Designing a minibinder for an archaeal histidine kinase

A surface that mixes leucine and methionine with charged side chains and exposed backbone poses a chemical problem: a binder must cover the greasy parts without stranding polar groups away from water. The site here is such a surface, on an archaeal histidine kinase, and the sequence may represent just one domain of the protein. All structures and binding effects below are model predictions, and experiments could disagree.

Target: MPEKELDDKILSLLEKNPALSAVELADVLKISEKTIQTRLEEMGDSRQTILIIDDEPDAIIAAKRALQSEGYNVIEAYNGKTGLEAIEEKTPDLILLDVMMPDMDGFEICKQLKKDELYNHIPIIMLTAKGEVDDRIEGIETGADDYITKPFNLRELKARIRMVLRRAQN

Starting binder: MVETARELLEEAKRTGDPRVFRALRVFNRVLMRSVRRSARAGEFKSREERREALDLVLETRAFLRRNPNR

Modelled complex:
């Protein structure tokens, strides 16, 4: 049975009776208790998810590894279109958004998300070139939560992510 | 499903019961998925209903993060 189909069945049973145990779920579904426990743990995973939208794969790989070591789930997108698709599909807790992408303007994406009541709760950190004042001013007008100049220091990236996420929880 | 999630949130706040917390985490993630799937128009009747579900998801997420040992 595919994982999605199993998860949907577990959820249907729990909607009717939220107190069902893993043993009871396993009995009803004719699935091992161990498998049910694994699915419950994954469905209840509370790790924060970070989406990185950047067309430069080497920069994404390094940031992804650093953030995963901090306990984050990390999703990558290599252009604006697939980034928007990932936001809709997975609704990350924070977005790292490159300004300069070949298919879409990162500032326009940020503005669009911040105007949408379904997505405006997601903090956005812009990845900008060289810390130019104009880039920072544009980010302020679009409602970005912070920005980091590329090439970025991974220690600085981690610290800004923590600060922004803490602020969003208030 | 929204009603079930809301009831679980209130019960978790009141009792602190680990089984209620487990159910709450599962339901909150499911509700989050439903909110994320804008292309599945049949899951919510209106944008307002979807936004109200999102508000609950975010409230629950904040609560769970303040109670990580449950």
């Amino acid at each position: 049975m595919p994982e999605k189909e199993l998860d949907d069945k577990i959820l249907s049973l729990l909607e009717k009776n939220p107190a069902l145990s893993a043993v009871e779920l396993a009995d009803v579904l004719k699935i091992s208790e161990k498998t049910i426990q694994t699915r419950l743990e994954e469905m209840g995973d509370s790790r924060q998810t970070i989406l990185i939208i950047d067309d430069e794969p080497d920069a994404i790989i390094a940031a992804k590894r650093a953030l995963q070591s901090e306990g984050y789930n990390v999703i990558e997108a290599y252009n604006g279109k697939t980034g928007l698709e990932a936001i809709e599909e997975k609704t990350p807790d924070l977005i790292l958004l490159d300004v300069m992408m070949p298919d879409m303007d990162g500032f326009e994406i940020c503005k669009q998300l911040k105007k949408d009541e379904l997505y405006n709760h997601i903090p956005i950190i812009m990845l900008t070139a060289k810390g130019e004042v104009d880039d920072r001013i544009e980010g302020i007008e679009t409602g970005a939560d912070d920005y980091i100049t590329k090439p970025f220091n991974l220690r600085e990236l981690k610290a800004r992510i923590r600060m922004v996420l803490r602020r969003a929880q208030n | 499903m929204v009603e079930t999630a809301r009831e679980l949130l209130e019960e978790a706040k009141r009792t602190g019961d680990p089984r209620v917390f487990r159910a709450l985490r599962v339901f909150n993630r499911v509700l989050m998925r439903s909110v994320r799937r804008s292309a599945r128009a049949g899951e919510f009747k209106s944008r307002e209903e979807r936004r109200e579900a999102l508000d609950l998801v975010l409230e629950t997420r904040a609560f769970l993060r303040r109670n990580p040992n449950r």

Each candidate makes one change to the working design, the best so far, which is initially this 70-residue minibinder. Residues belong to the binder unless marked as the target's.

1. Problem: R66, in helix 3, has no steady contact with the target. Is predicted binding worse or better with R66T? Solution: Neither; it is about the same, and R66 stays. The candidate's placement on the target is uncertain, but an arginine without a partner probably has little to lose.

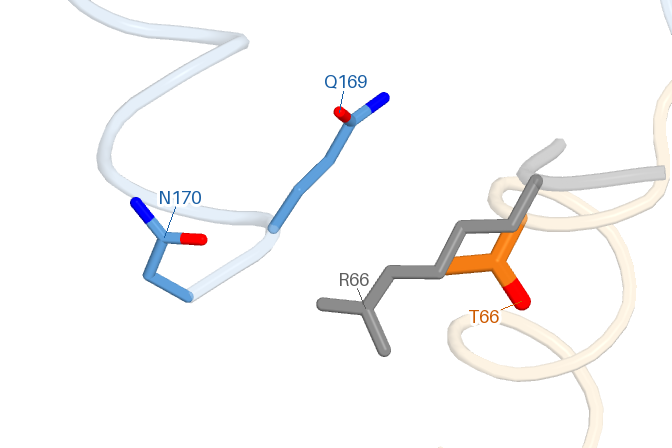
R66T is shown with the old side chain in gray, the new one in orange, and target Q169 and N170 in blue. In every panel, a dashed line is a polar contact in that particular model; only those that persist from model to model count as bonds in the text.

2. Problem: R66Q puts a neutral amide at the same unengaged position. Is this candidate predicted to bind worse than the working design? Solution: No, they are comparable, and R66 stays again. The pose is also uncertain, but both results suggest that the charge matters little in the starting design.

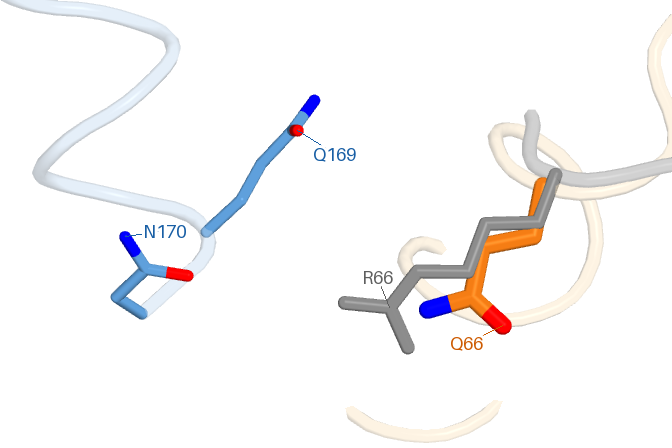
R66Q is shown with target Q169 and N170.

3. Problem: R50, in helix 3, rests against target L118. Should we expect R50Y to boost binding? Solution: No, expect a decline, so the change is dropped. Tyrosine might seem a reasonable partner for leucine, but without a reliable pose the contacts cannot explain the result.

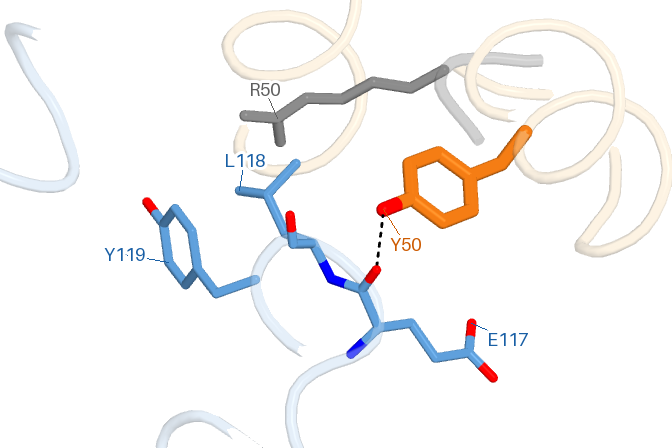
R50Y is shown with target E117, L118 and Y119.

4. Problem: V30, in helix 2, touches target L11. Is modelled binding worse or better with V30L? Solution: Worse, and valine stays. No dependable pose emerges. Since both side chains are hydrophobic, leucine's extra length or different branching may be at fault.

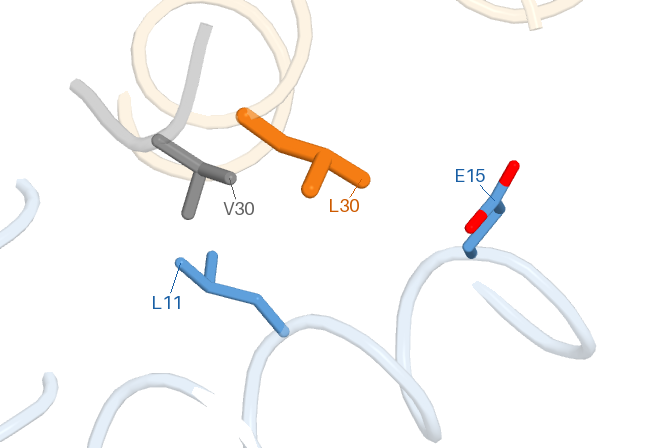
V30L is shown with target L11 and E15.

5. Problem: V26, in helix 2, lies against target M43. Is the V26Y candidate predicted to bind worse than the working design? Solution: Yes, worse, so V26 remains. The new contacts are uncertain, but a large ring with a polar tip may not fit where a compact valine meets methionine.

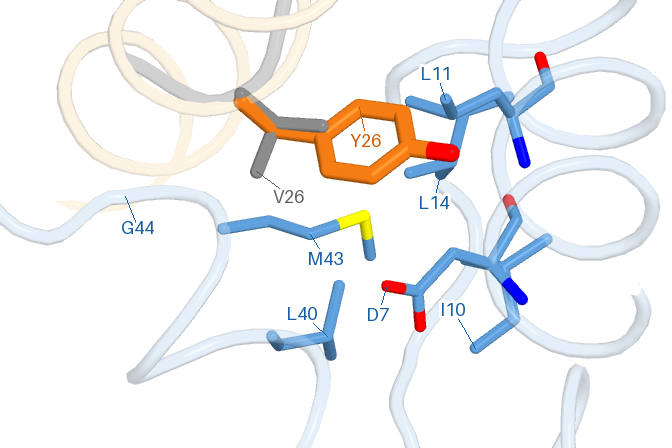
V26Y is overlaid on the earlier design's pose, with target residues including L11, L14, L40 and M43.

6. Problem: L58, in helix 3, leans on target H121. Should we expect L58S to strengthen binding? Solution: No, expect it to weaken, and leucine stays. The candidate cannot be placed with confidence, though a small polar serine would probably cover less of the histidine ring.

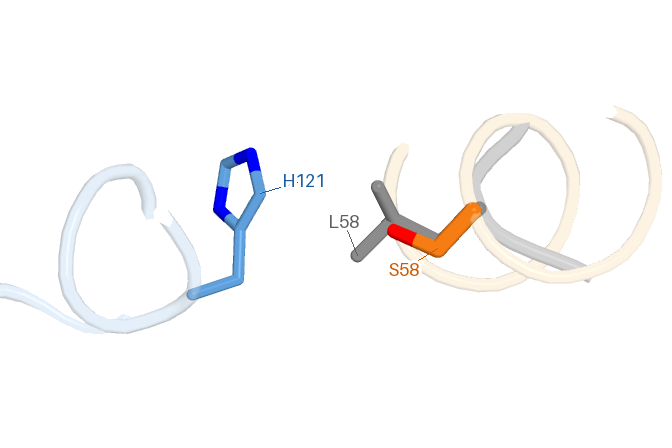
L58S is overlaid on the earlier design's pose, with target H121.

7. Problem: R61, in helix 3, forms a salt bridge with target D93. Is computed binding worse or better with R61I? Solution: Worse, so R61 is retained. The pose is unresolved, but isoleucine cannot pair with a carboxylate, which is the likely cost.

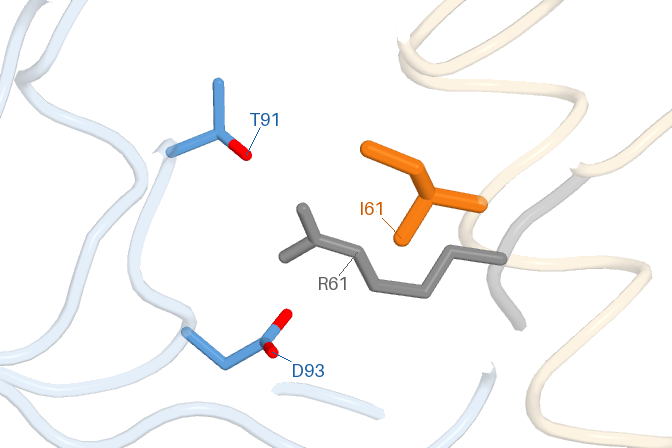
R61I is shown with target T91 and D93.

8. Problem: R22, in helix 2, hydrogen bonds to the backbone of target L20. Is the R22F candidate predicted to bind worse than the working design? Solution: No, it is far better and becomes the working design. The binder shifts, and F22 settles against target L40, E41 and G44. L8 and A23 leave target P18, while F27 gains that contact and loses target L14. R29 gains a hydrogen bond to the backbone of target E89, though it also nears the like charge of target K90. The ring probably suits the surface offered by leucine and glycine, although the rearrangement may supply part of the gain.

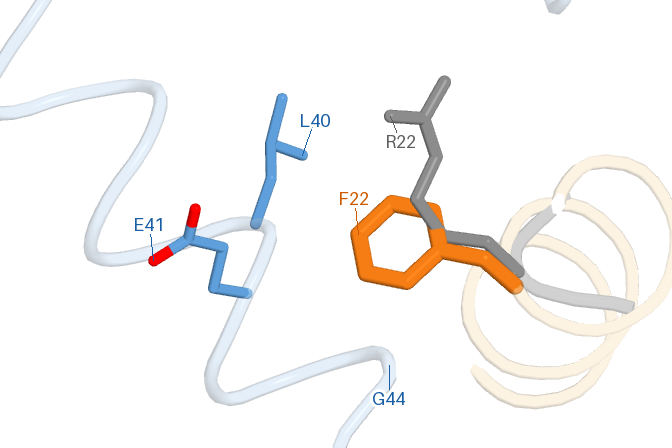
R22F is shown with target L40, E41 and G44, with the earlier binder overlaid on the candidate's pose.

9. Problem: R25, in helix 2, now lies along target G44 and S46. Should we expect R25F to boost binding? Solution: No, expect a steep decline, and R25 stays. With no trustworthy pose, the reason is tentative: a flexible side chain with a polar tip may follow this helix end and loop better than a rigid ring can.

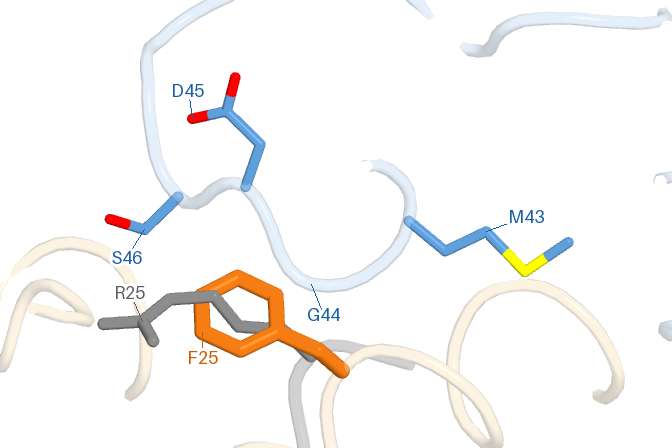
R25F is shown with target M43, G44, D45 and S46.

10. Problem: In the current pose, R50 forms a salt bridge with target E117. Is predicted binding worse or better with R50F? Solution: Better, and the change is kept. F50 nestles against target E117 and L118, R47 takes over the salt bridge, and R29 is no longer close to the charge of target K90. The binder seems to gain nonpolar contact while keeping a charge pair. The earlier decline with R50Y could reflect tyrosine's hydroxyl or the different pose before R22F; these candidates do not separate the two.

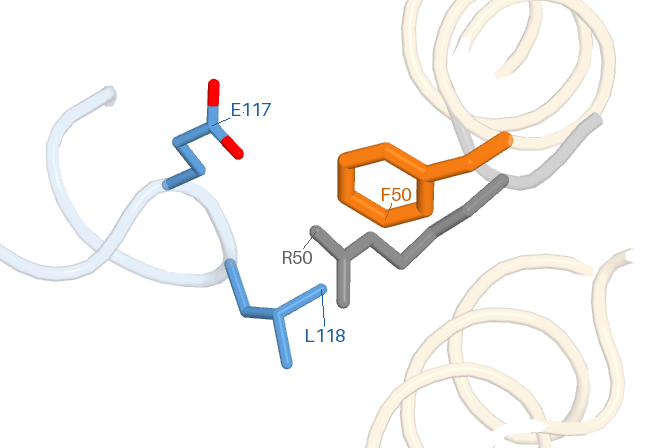
R50F is shown with target E117 and L118.

11. Problem: R61 now pairs with target D93, touches target H121 and hydrogen bonds to the backbone of target T91 and P92. Is the R61P candidate predicted to bind worse than the working design? Solution: Yes, worse, and it is set aside. P61 makes no lasting contact. R36 also loses its hydrogen bond to target T91, and R65 its salt bridge to target D93. Besides removing arginine's polar bonds, proline may distort helix 3.

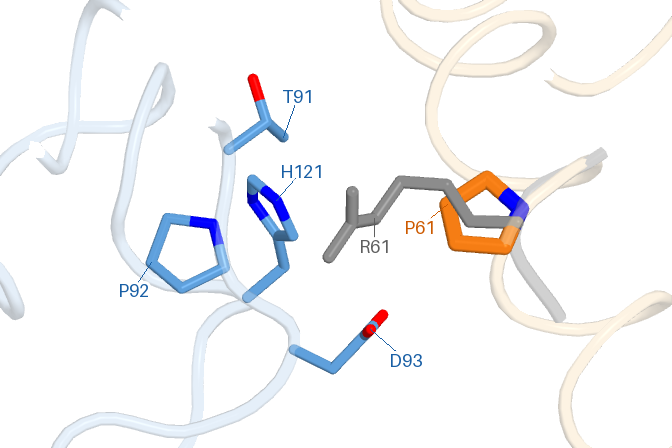
R61P is shown with target T91, P92, D93 and H121.

12. Problem: R65, in helix 3, forms a salt bridge with target D93, hydrogen bonds to the backbone of target A168 and touches target Q169. Should we expect R65A to boost binding? Solution: Yes, a boost is predicted, and A65 is carried forward. Alanine still touches target Q169, and R36 gains a salt bridge with target E88. The local contacts do not explain the gain. Perhaps, with R61 already serving target D93, a second arginine costs more in repulsion and lost mobility than it returns.

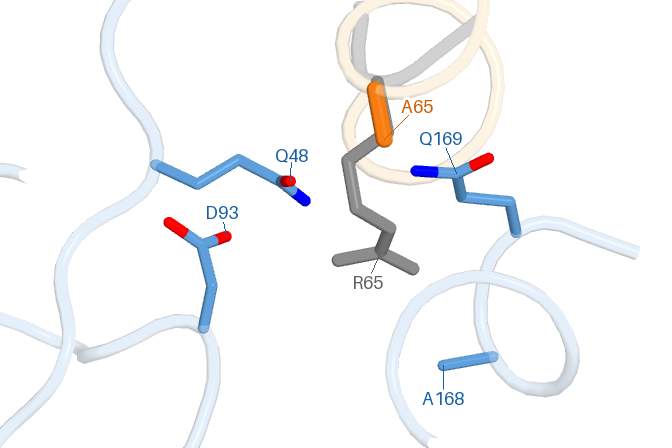
R65A is shown with target Q48, D93, A168 and Q169.

13. Problem: R66 now rests on target Q169 and hydrogen bonds to its backbone. Is modelled binding worse or better with R66E? Solution: Worse, so arginine stays. E66 still touches target Q169 but cannot donate the hydrogen bond, and its negative charge may be unwelcome. This fits the tolerance for threonine and glutamine, which are uncharged and replace R66 in a design where it has no steady partner.

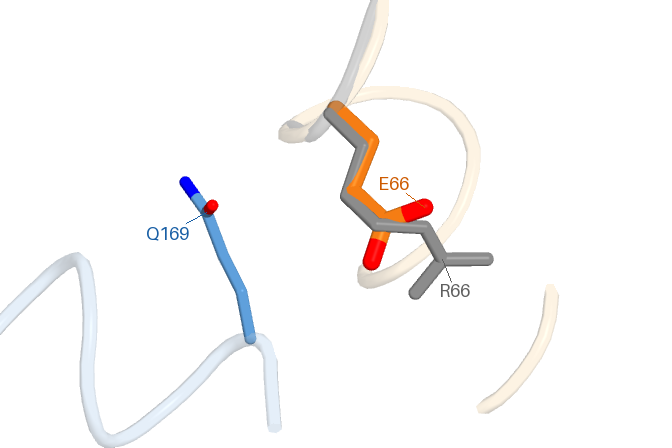
R66E is shown with target Q169.

14. Problem: With A65 in place, R61 still engages target D93, H121 and the backbone of target P92. Is R61P predicted to bind worse than this working design? Solution: Yes, far worse, and R61 remains. Proline again finds no steady partner, and R29 approaches the like charge of target K90. The penalty may be larger now because R65 is no longer available to help offset the charge of target D93.

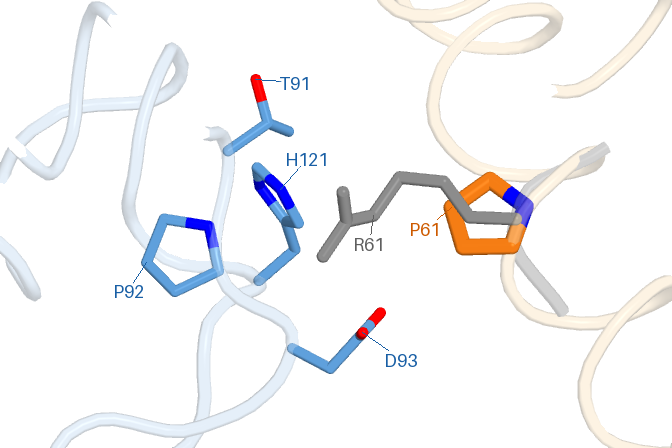
R61P is shown in the A65 design with target T91, P92, D93 and H121.

15. Problem: F50 sits against target E117 and L118. Should we expect F50K to improve binding? Solution: No, expect a large decline, and F50 stays. K50 forms a salt bridge with target E117, but R47 loses its own, and position 50 no longer covers target L118. The candidate apparently swaps one charge pair for another while giving up hydrophobic contact.

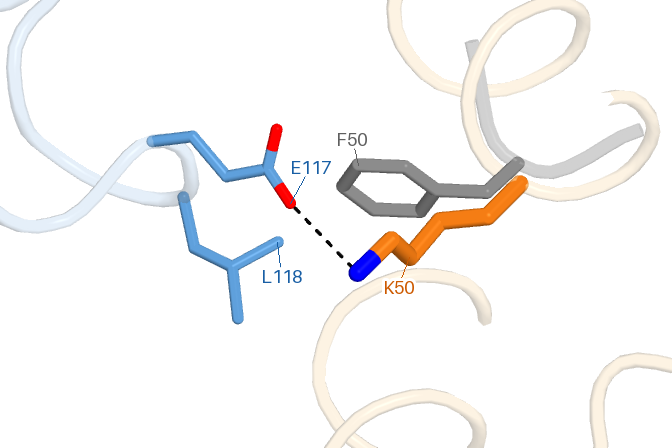
F50K is shown with target E117 and L118.

16. Problem: M32, in helix 2, only grazes target L118 and H121. Is predicted binding worse or better with M32Y? Solution: Better, and the change is kept. Y32 fits against target T91 and H121 and hydrogen bonds to the backbone of target L118. R36 gives up its bond to that backbone for bonds to target Y119 and the backbone of target E88. R29 gains contact with target L11 and loses its bond to the backbone of target E89. Tyrosine probably helps by filling space with its ring while its hydroxyl satisfies exposed backbone.

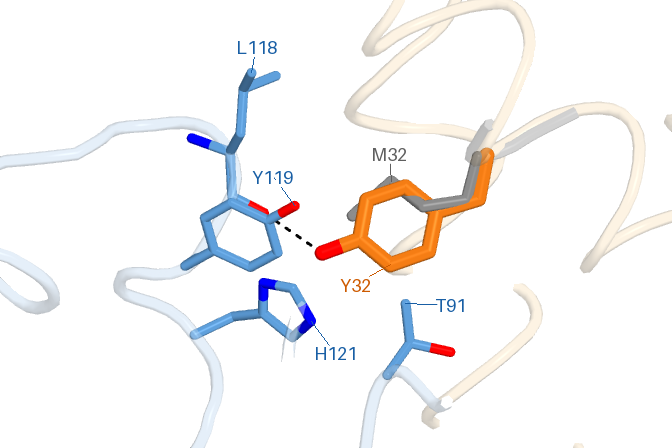
M32Y is shown with target T91, L118, Y119 and H121.

The best design overall carries R22F, M32Y, R50F and R65A. It is predicted to bind far better than the start, and its interface is modelled with confidence.

Final binder: MVETARELLEEAKRTGDPRVFFALRVFNRVLYRSVRRSARAGEFKSREEFREALDLVLETRAFLARNPNR

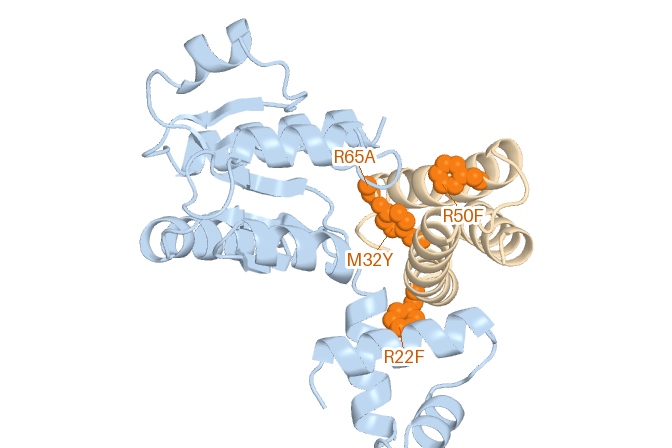
The final complex has the target in pale blue, the binder in pale orange, and side chains that differ from the start as orange spheres.

Against this target, the predictions favor aromatic side chains at particular places: F22 against target L40, E41 and G44, F50 against target E117 and L118, and Y32 beside target T91 and H121. They favor compact valines at 26 and 30, facing target M43 and L11 respectively, and leucine at 58 against target H121. Arginine is preferred at 61, where it pairs with target D93 and nearby backbone, and at 25, along target G44 and S46, while alanine does better than arginine at 65. Other arginines meet target E15, E88 and E117 in the final model, though no candidate changes them.

The predictions argue against the bulkier Y26 and L30, phenylalanine at 25, lysine at 50, serine at 58, glutamate at 66, and isoleucine or proline at 61. Tyrosine at 50 is also disfavored, at least in the starting design. A salt bridge appears most useful where the target's acid has no other partner; where a neighboring arginine can supply it, the predictions favor a nonpolar side chain that fits.